Engineer: The target is the putative regulatory protein cbdbA43 from Dehalococcoides mccartyi: MFIELVHIGFGNILAMNRVIAISPPSSAPIKRIIQESRTKGFLIDMTNGRKTKAVIFTDSGHIVLAALAPETITGRLSISRGGAVKPELVDDKLEL

The starting design, our first parent, is a 90-residue minibinder: ESALERLIKFLRSHEFFGFNRFEDYVMLGNKLFVRRSASEEGSPEELRRGARILKKILEAFLNDPEAGLSPEIRAEFEEMVRLIDEILAQ

Backbone model:
Amino acid sequence: MFIELVHIGFGNILAMNRVIAISPPSSAPIKRIIQESRTKGFLIDMTNGRKTKAVIFTDSGHIVLAALAPETITGRLSISRGGAVKPELVDDKLEL
Amino acid sequence: ESALERLIKFLRSHEFFGFNRFEDYVMLGNKLFVRRSASEEGSPEELRRGARILKKILEAFLNDPEAGLSPEIRAEFEEMVRLIDEILAQ
Repeated sequence: MFIELVHIGFGNILAMNRVIAISPPSSAPIKRIIQESRTKGFLIDMTNGRKTKAVIFTDSGHIVLAALAPETITGRLSISRGGAVKPELVDDKLEL
Repeated sequence: ESALERLIKFLRSHEFFGFNRFEDYVMLGNKLFVRRSASEEGSPEELRRGARILKKILEAFLNDPEAGLSPEIRAEFEEMVRLIDEILAQ
């Protein structure tokens, strides 16, 4: 079993094995969860000041904010698993 | 068949977002990308911890009148919560 590491922008790396769910930030329940997590100290902001595009829920109970869309993050998982199907499907130049 | 196996099958059977075989996540209701496979990565304890976190997220949607869930998506979230409760009761 390989540990599945994915770049999520600005030199940050996420172990996808630890990810439960990924959501866009826009819905009212997600916004409420973000604020609650910030207050309780469980929010990890990896946006480097850029617009949040994804809210990443981890199995430790922490929430990670990323400036990459959920589809971009999940697409990078396919590449990191040694899939040689499409070498440059990830739009990471927009996020760095 | 355990409740965990039923939850895994439920997650794997969700194809309404058109995910291909290179993605480990299913998108529910245009709101949530949920990991559809957990069996490779975790002990039973790790899987139960992840299940508690997923339940909390699903309940945040179910309990918020502004979440905008269609009746079909609400029913799917409720079924996932029921399966998670079975896992947690073991």

What is the site like?

Analyst: The target offers strand residues V19 to S23 and F57, helical surfaces around P29 to I33 and P70 to R81, and an acidic loop residue, D59. All structures and effects here are computed from predictions of the interface, not measured.

Engineer: What happens with R35->S in the binder's second strand, A60->V in its third helix and D64->N in a loop?

Analyst: The parent has no reliable pose, so the old contacts are unknown. Together, these mutations are predicted to impair binding. The variant cannot be placed either, leaving the cause open.

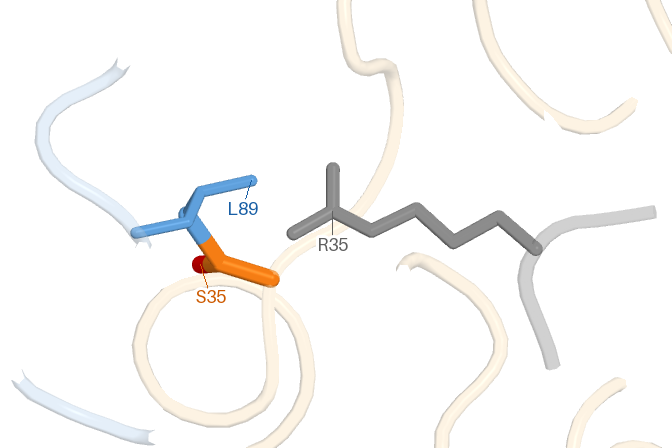
R35->S near target L89, with the old binder overlaid on the new pose, the old side chain gray, the new orange and the target blue. Dashes in these pictures mark polar contacts in a single prediction; the discussion ignores those that don't recur across predictions.

Engineer: And I53->S with I57->F, both in the third helix?

Analyst: Neither isoleucine has assignable contacts. The pair is predicted to impair binding, with no dependable pose to explain why.

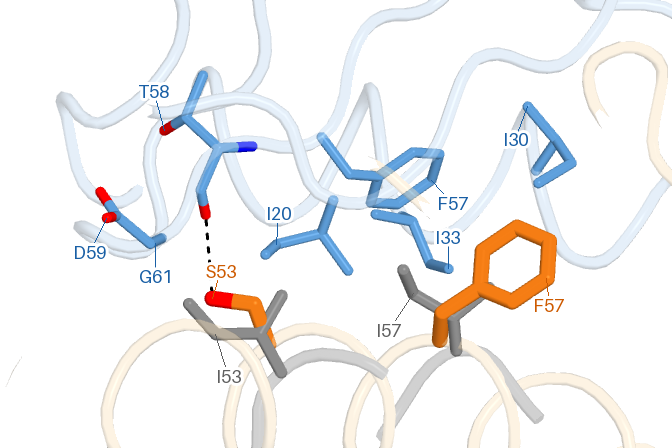
Binder I53->S and I57->F, with target I20, I30, I33, F57 and D59.

Engineer: What about Y25->D in the first strand, E41->S in a loop, and I53->T?

Analyst: Again the old contacts are unknown. This combination is predicted to impair binding, and its placement stays uncertain.

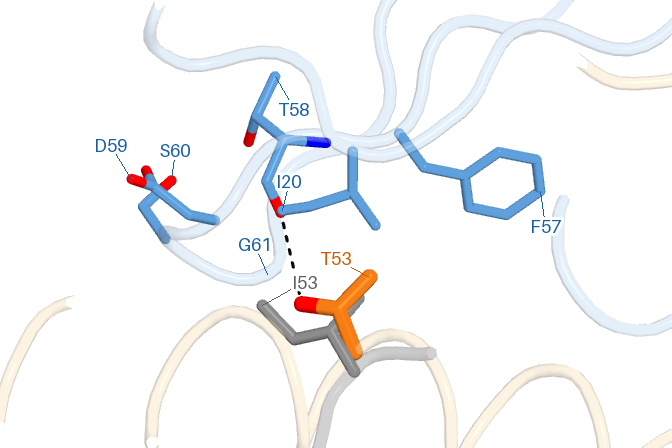
I53->T, with target I20 and F57 through G61.

Engineer: What does the loop mutation G29->E do?

Analyst: The glycine has no known partner. Predicted binding is essentially unchanged and the pose unresolved, so the parent stays.

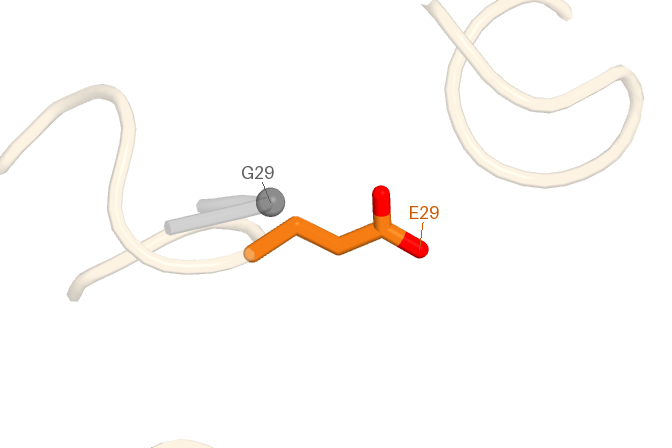
G29->E, with no target residue close enough to draw.

Engineer: And G29->E together with I53->V?

Analyst: Starting from the same unplaced parent, this is predicted to improve binding slightly, and both mutations carry forward. A pose emerges in which V53 rests against target I20 and D59, while E29 makes no consistent contact. Since G29->E alone is neutral, valine probably makes the difference, perhaps by fitting better while staying nonpolar.

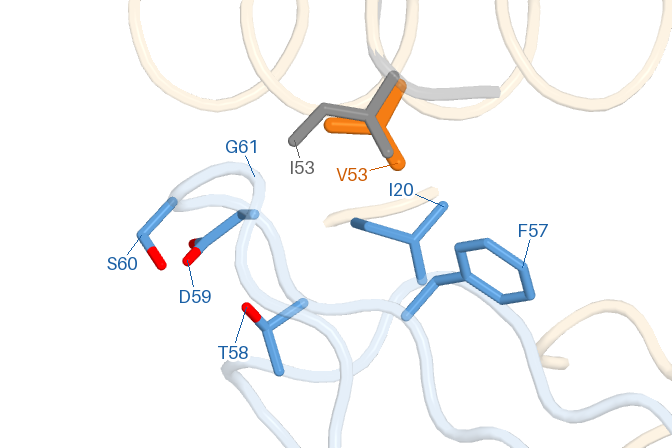
I53->V, with target I20 and F57 through G61.

Engineer: How about reversing a loop charge with E23->K?

Analyst: E23 has no lasting contact with the target. Binding is predicted to stay about level, and the mutation is not kept. K23 only grazes target S78, and the contacts exchanged elsewhere seem to balance out.

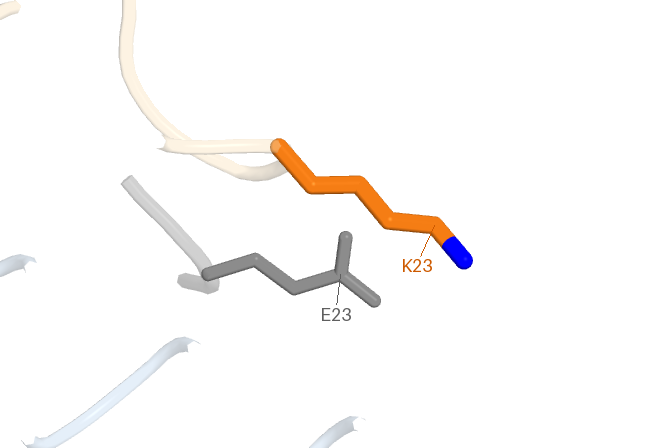
E23->K, with the old binder overlaid on the new pose and no target residue within drawing range.

Engineer: What does Y25->P do?

Analyst: The tyrosine lies against target M16, V19, A21, I22, T74 and L77. Proline is predicted to impair binding, and the pose becomes unreliable. It removes a broad aromatic surface and a backbone NH, so both packing and the strand may suffer.

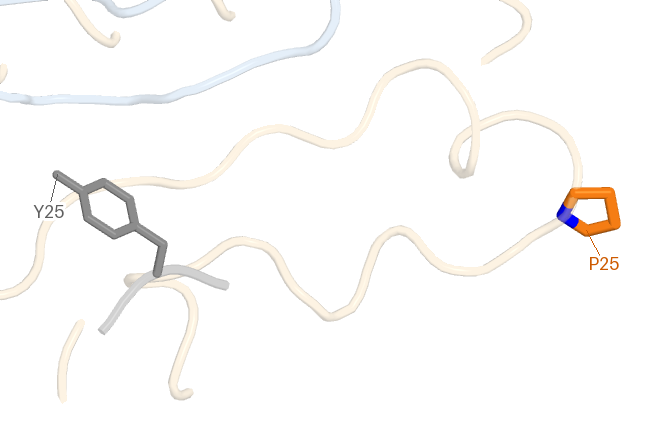
Y25->P, with the old binder overlaid on the new pose and no target residue near enough to show.

Engineer: And R49->Y in the third helix, with E66->L and A67->W in a loop?

Analyst: R49 touches target D59 but sits near the like-charged target R18. E66 brushes target A28, and A67 meets target P29. The trio is predicted to impair binding. No trustworthy pose remains, and the mutations' effects cannot be separated.

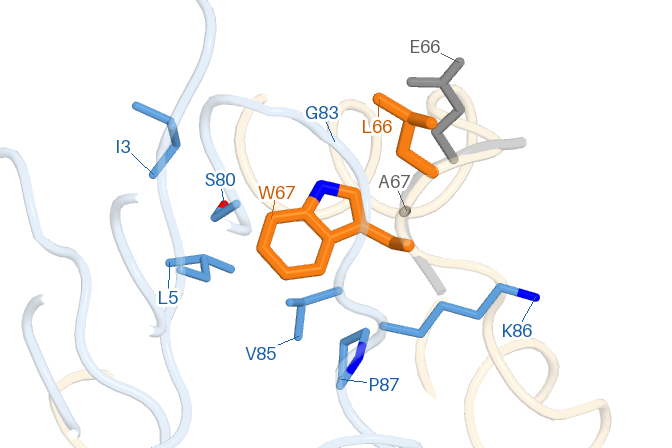
A67->W and E66->L, with the old binder overlaid on the new pose, near target residues including I3, L5 and V85.

Engineer: What about K31->S in the second strand?

Analyst: The lysine only skims target S23 and P24. Serine is predicted to improve binding and joins the parent. It settles against target P24, while binder D24 reaches target L77 and binder R49 forms a salt bridge with target D59. A shorter side chain probably lets the strand sit more snugly.

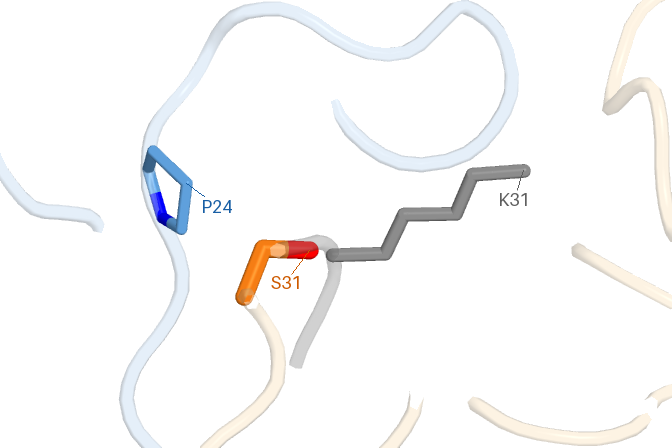
K31->S beside target P24.

Engineer: And F17->G in a loop, S31->T, and K56->F in the third helix?

Analyst: Of these, only S31 steadily touches the target, at P24. The set is predicted to improve binding and becomes the parent. T31 makes a backbone hydrogen bond with target S23, F56 lies against target I33, and G17 has no regular partner. Binder R49 also leaves the vicinity of target R18. Covering the nonpolar I33 plausibly helps, but no mutation can be credited alone.

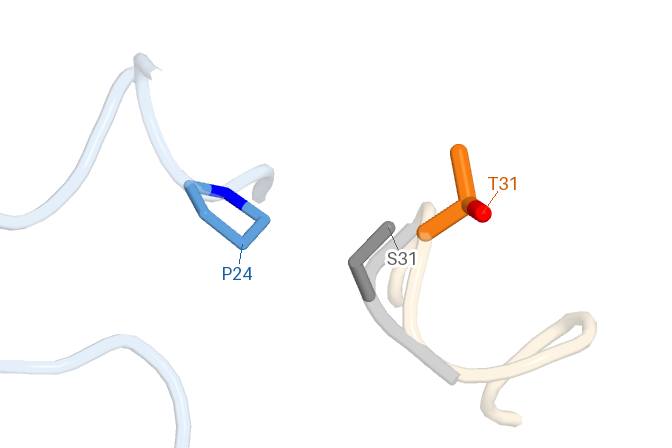
S31->T beside target P24.

Engineer: How does F33->I with D64->W and A67->V fare?

Analyst: F33, in the second strand, pairs its backbone with target I22 and contacts target I22, P70 and E71. D64 forms a salt bridge with target R32 and, like A67, touches target P29. This variant is predicted to impair binding severely, and its pose is uncertain. Losing either the ring or the charge pair could contribute.

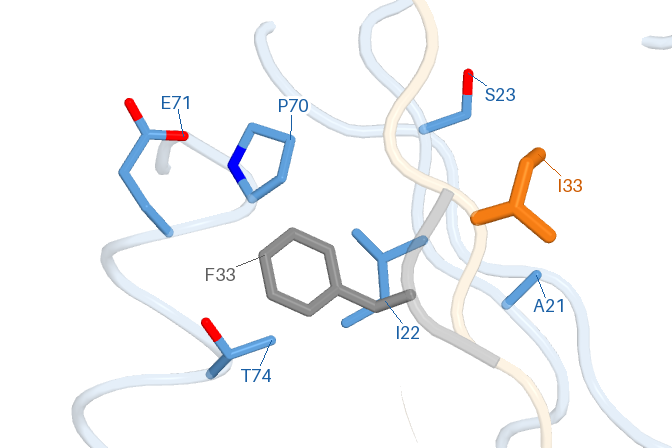
F33->I, with target A21 through S23, P70, E71 and T74.

Engineer: What about F22->Y, V53->H and D64->W?

Analyst: Loop residue F22 rests on target E71 and T74, V53 on target I20 and D59, and D64 pairs with target R32. These mutations are predicted to impair binding greatly, leaving no credible placement. A larger, polar histidine may suit target I20 poorly, though that effect is not isolated.

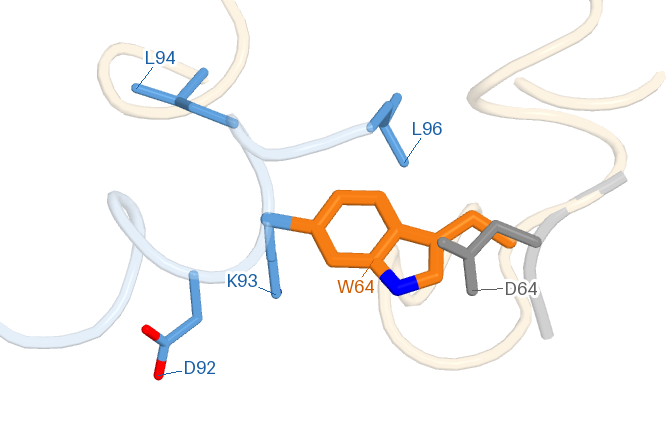
D64->W, with the old binder overlaid on the new pose, near target D92, K93, L94 and L96.

Engineer: And F22->S, R49->H and D64->W?

Analyst: F22 and D64 have those same partners, and R49 bridges to target D59. Here too, the changes are predicted to impair binding sharply, with the pose unresolved. Every variant that replaces D64 does worse, suggesting its charge matters, but it is never changed alone.

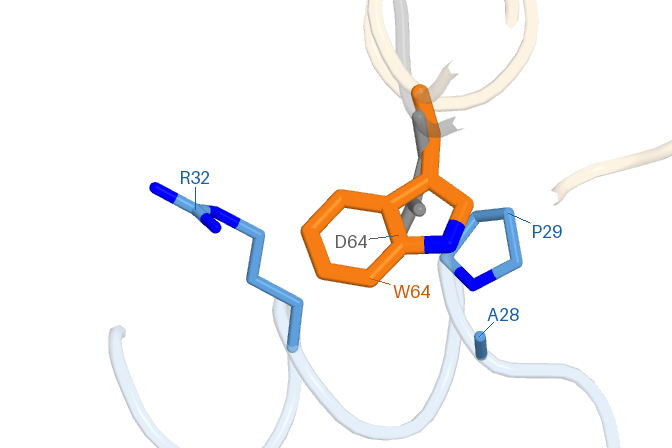
D64->W, with target A28, P29 and R32.

Engineer: What does G50->M do in the third helix?

Analyst: The glycine just brushes target I20. Methionine is predicted to impair binding. It presses against I20, but the binder shifts, and its D24 and L32 lose contact with target L77 and A21, respectively. There is probably too little room for a long side chain.

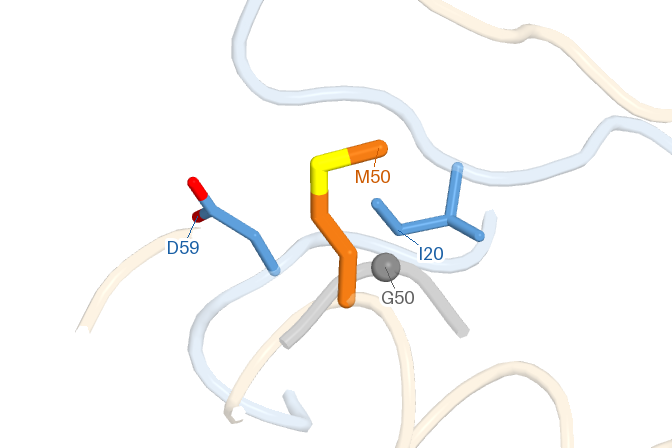
G50->M, with target I20 and D59.

Engineer: And G50->Q?

Analyst: Replacing the same lightly touching glycine with glutamine is also predicted to impair binding. Q50 meets target I20, the pose moves, and binder Y25 comes away from target T74 and L77. Polar and nonpolar replacements both do worse, which points to size.

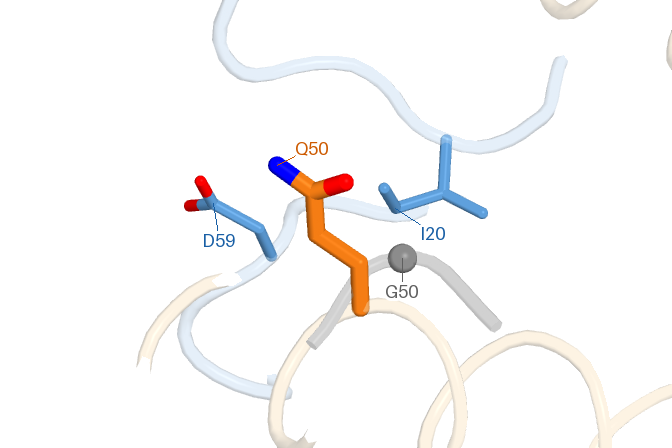
G50->Q, with target I20 and D59.

Engineer: What about S39->F in the second helix?

Analyst: The serine makes no persistent target contact. Phenylalanine is predicted to improve binding greatly and is kept. It only grazes target I20. Binder R35 gains packing against target N17, and T31 trades its bond to target S23 for contact with target P24, while binder D24 and L32 lose some packing. The effect may be indirect, as these contacts do not explain its size.

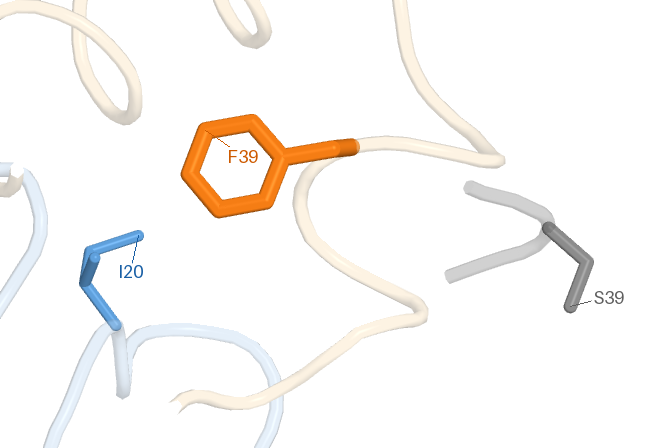
S39->F near target I20, with the old binder overlaid on the new pose.

Engineer: Which design is best overall?

Analyst: The one carrying F17->G, G29->E, K31->T, S39->F, I53->V and K56->F. It has a confidently modelled interface and is predicted to bind far better than the start: ESALERLIKFLRSHEFGGFNRFEDYVMLENTLFVRRSAFEEGSPEELRRGARVLKFILEAFLNDPEAGLSPEIRAEFEEMVRLIDEILAQ

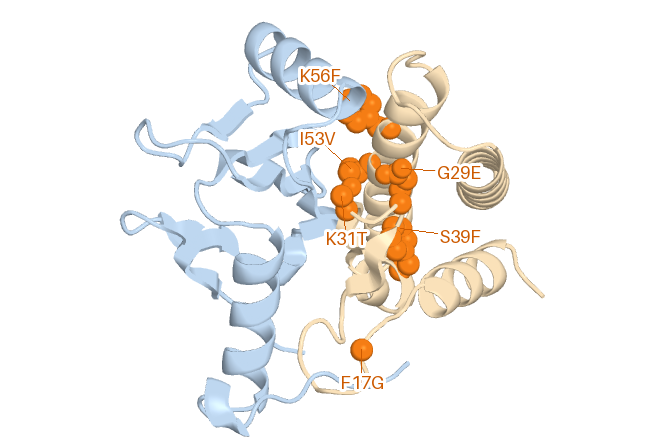
The final complex, with the target pale blue, the binder pale orange and side chains that differ from the start as orange spheres.

Engineer: So what does this target want from a binder?

Analyst: The predictions favor strand pairing, with the backbones of binder F33 and R35 bonded to target I22 and I20, respectively. R35 also hydrogen-bonds to the target backbone at M16, N17 and V19. Alongside, the binder's aromatic F22, Y25 and F33 gather on target T74.

The third helix supplies a nonpolar face: V53 against target I20, F56 and A60 against target I33, I57 against target F57, and F61 against target P29 and I30. The binder's acidic D24 and D64 pair with target R81 and R32.

On the binder, the predictions also favor serine or threonine at 31, phenylalanine at 39 and glycine at 50. They argue against proline at 25 and long side chains at 50. Less certainly, because the evidence comes from combined mutations, they disfavor polar residues at 53 and giving up D64.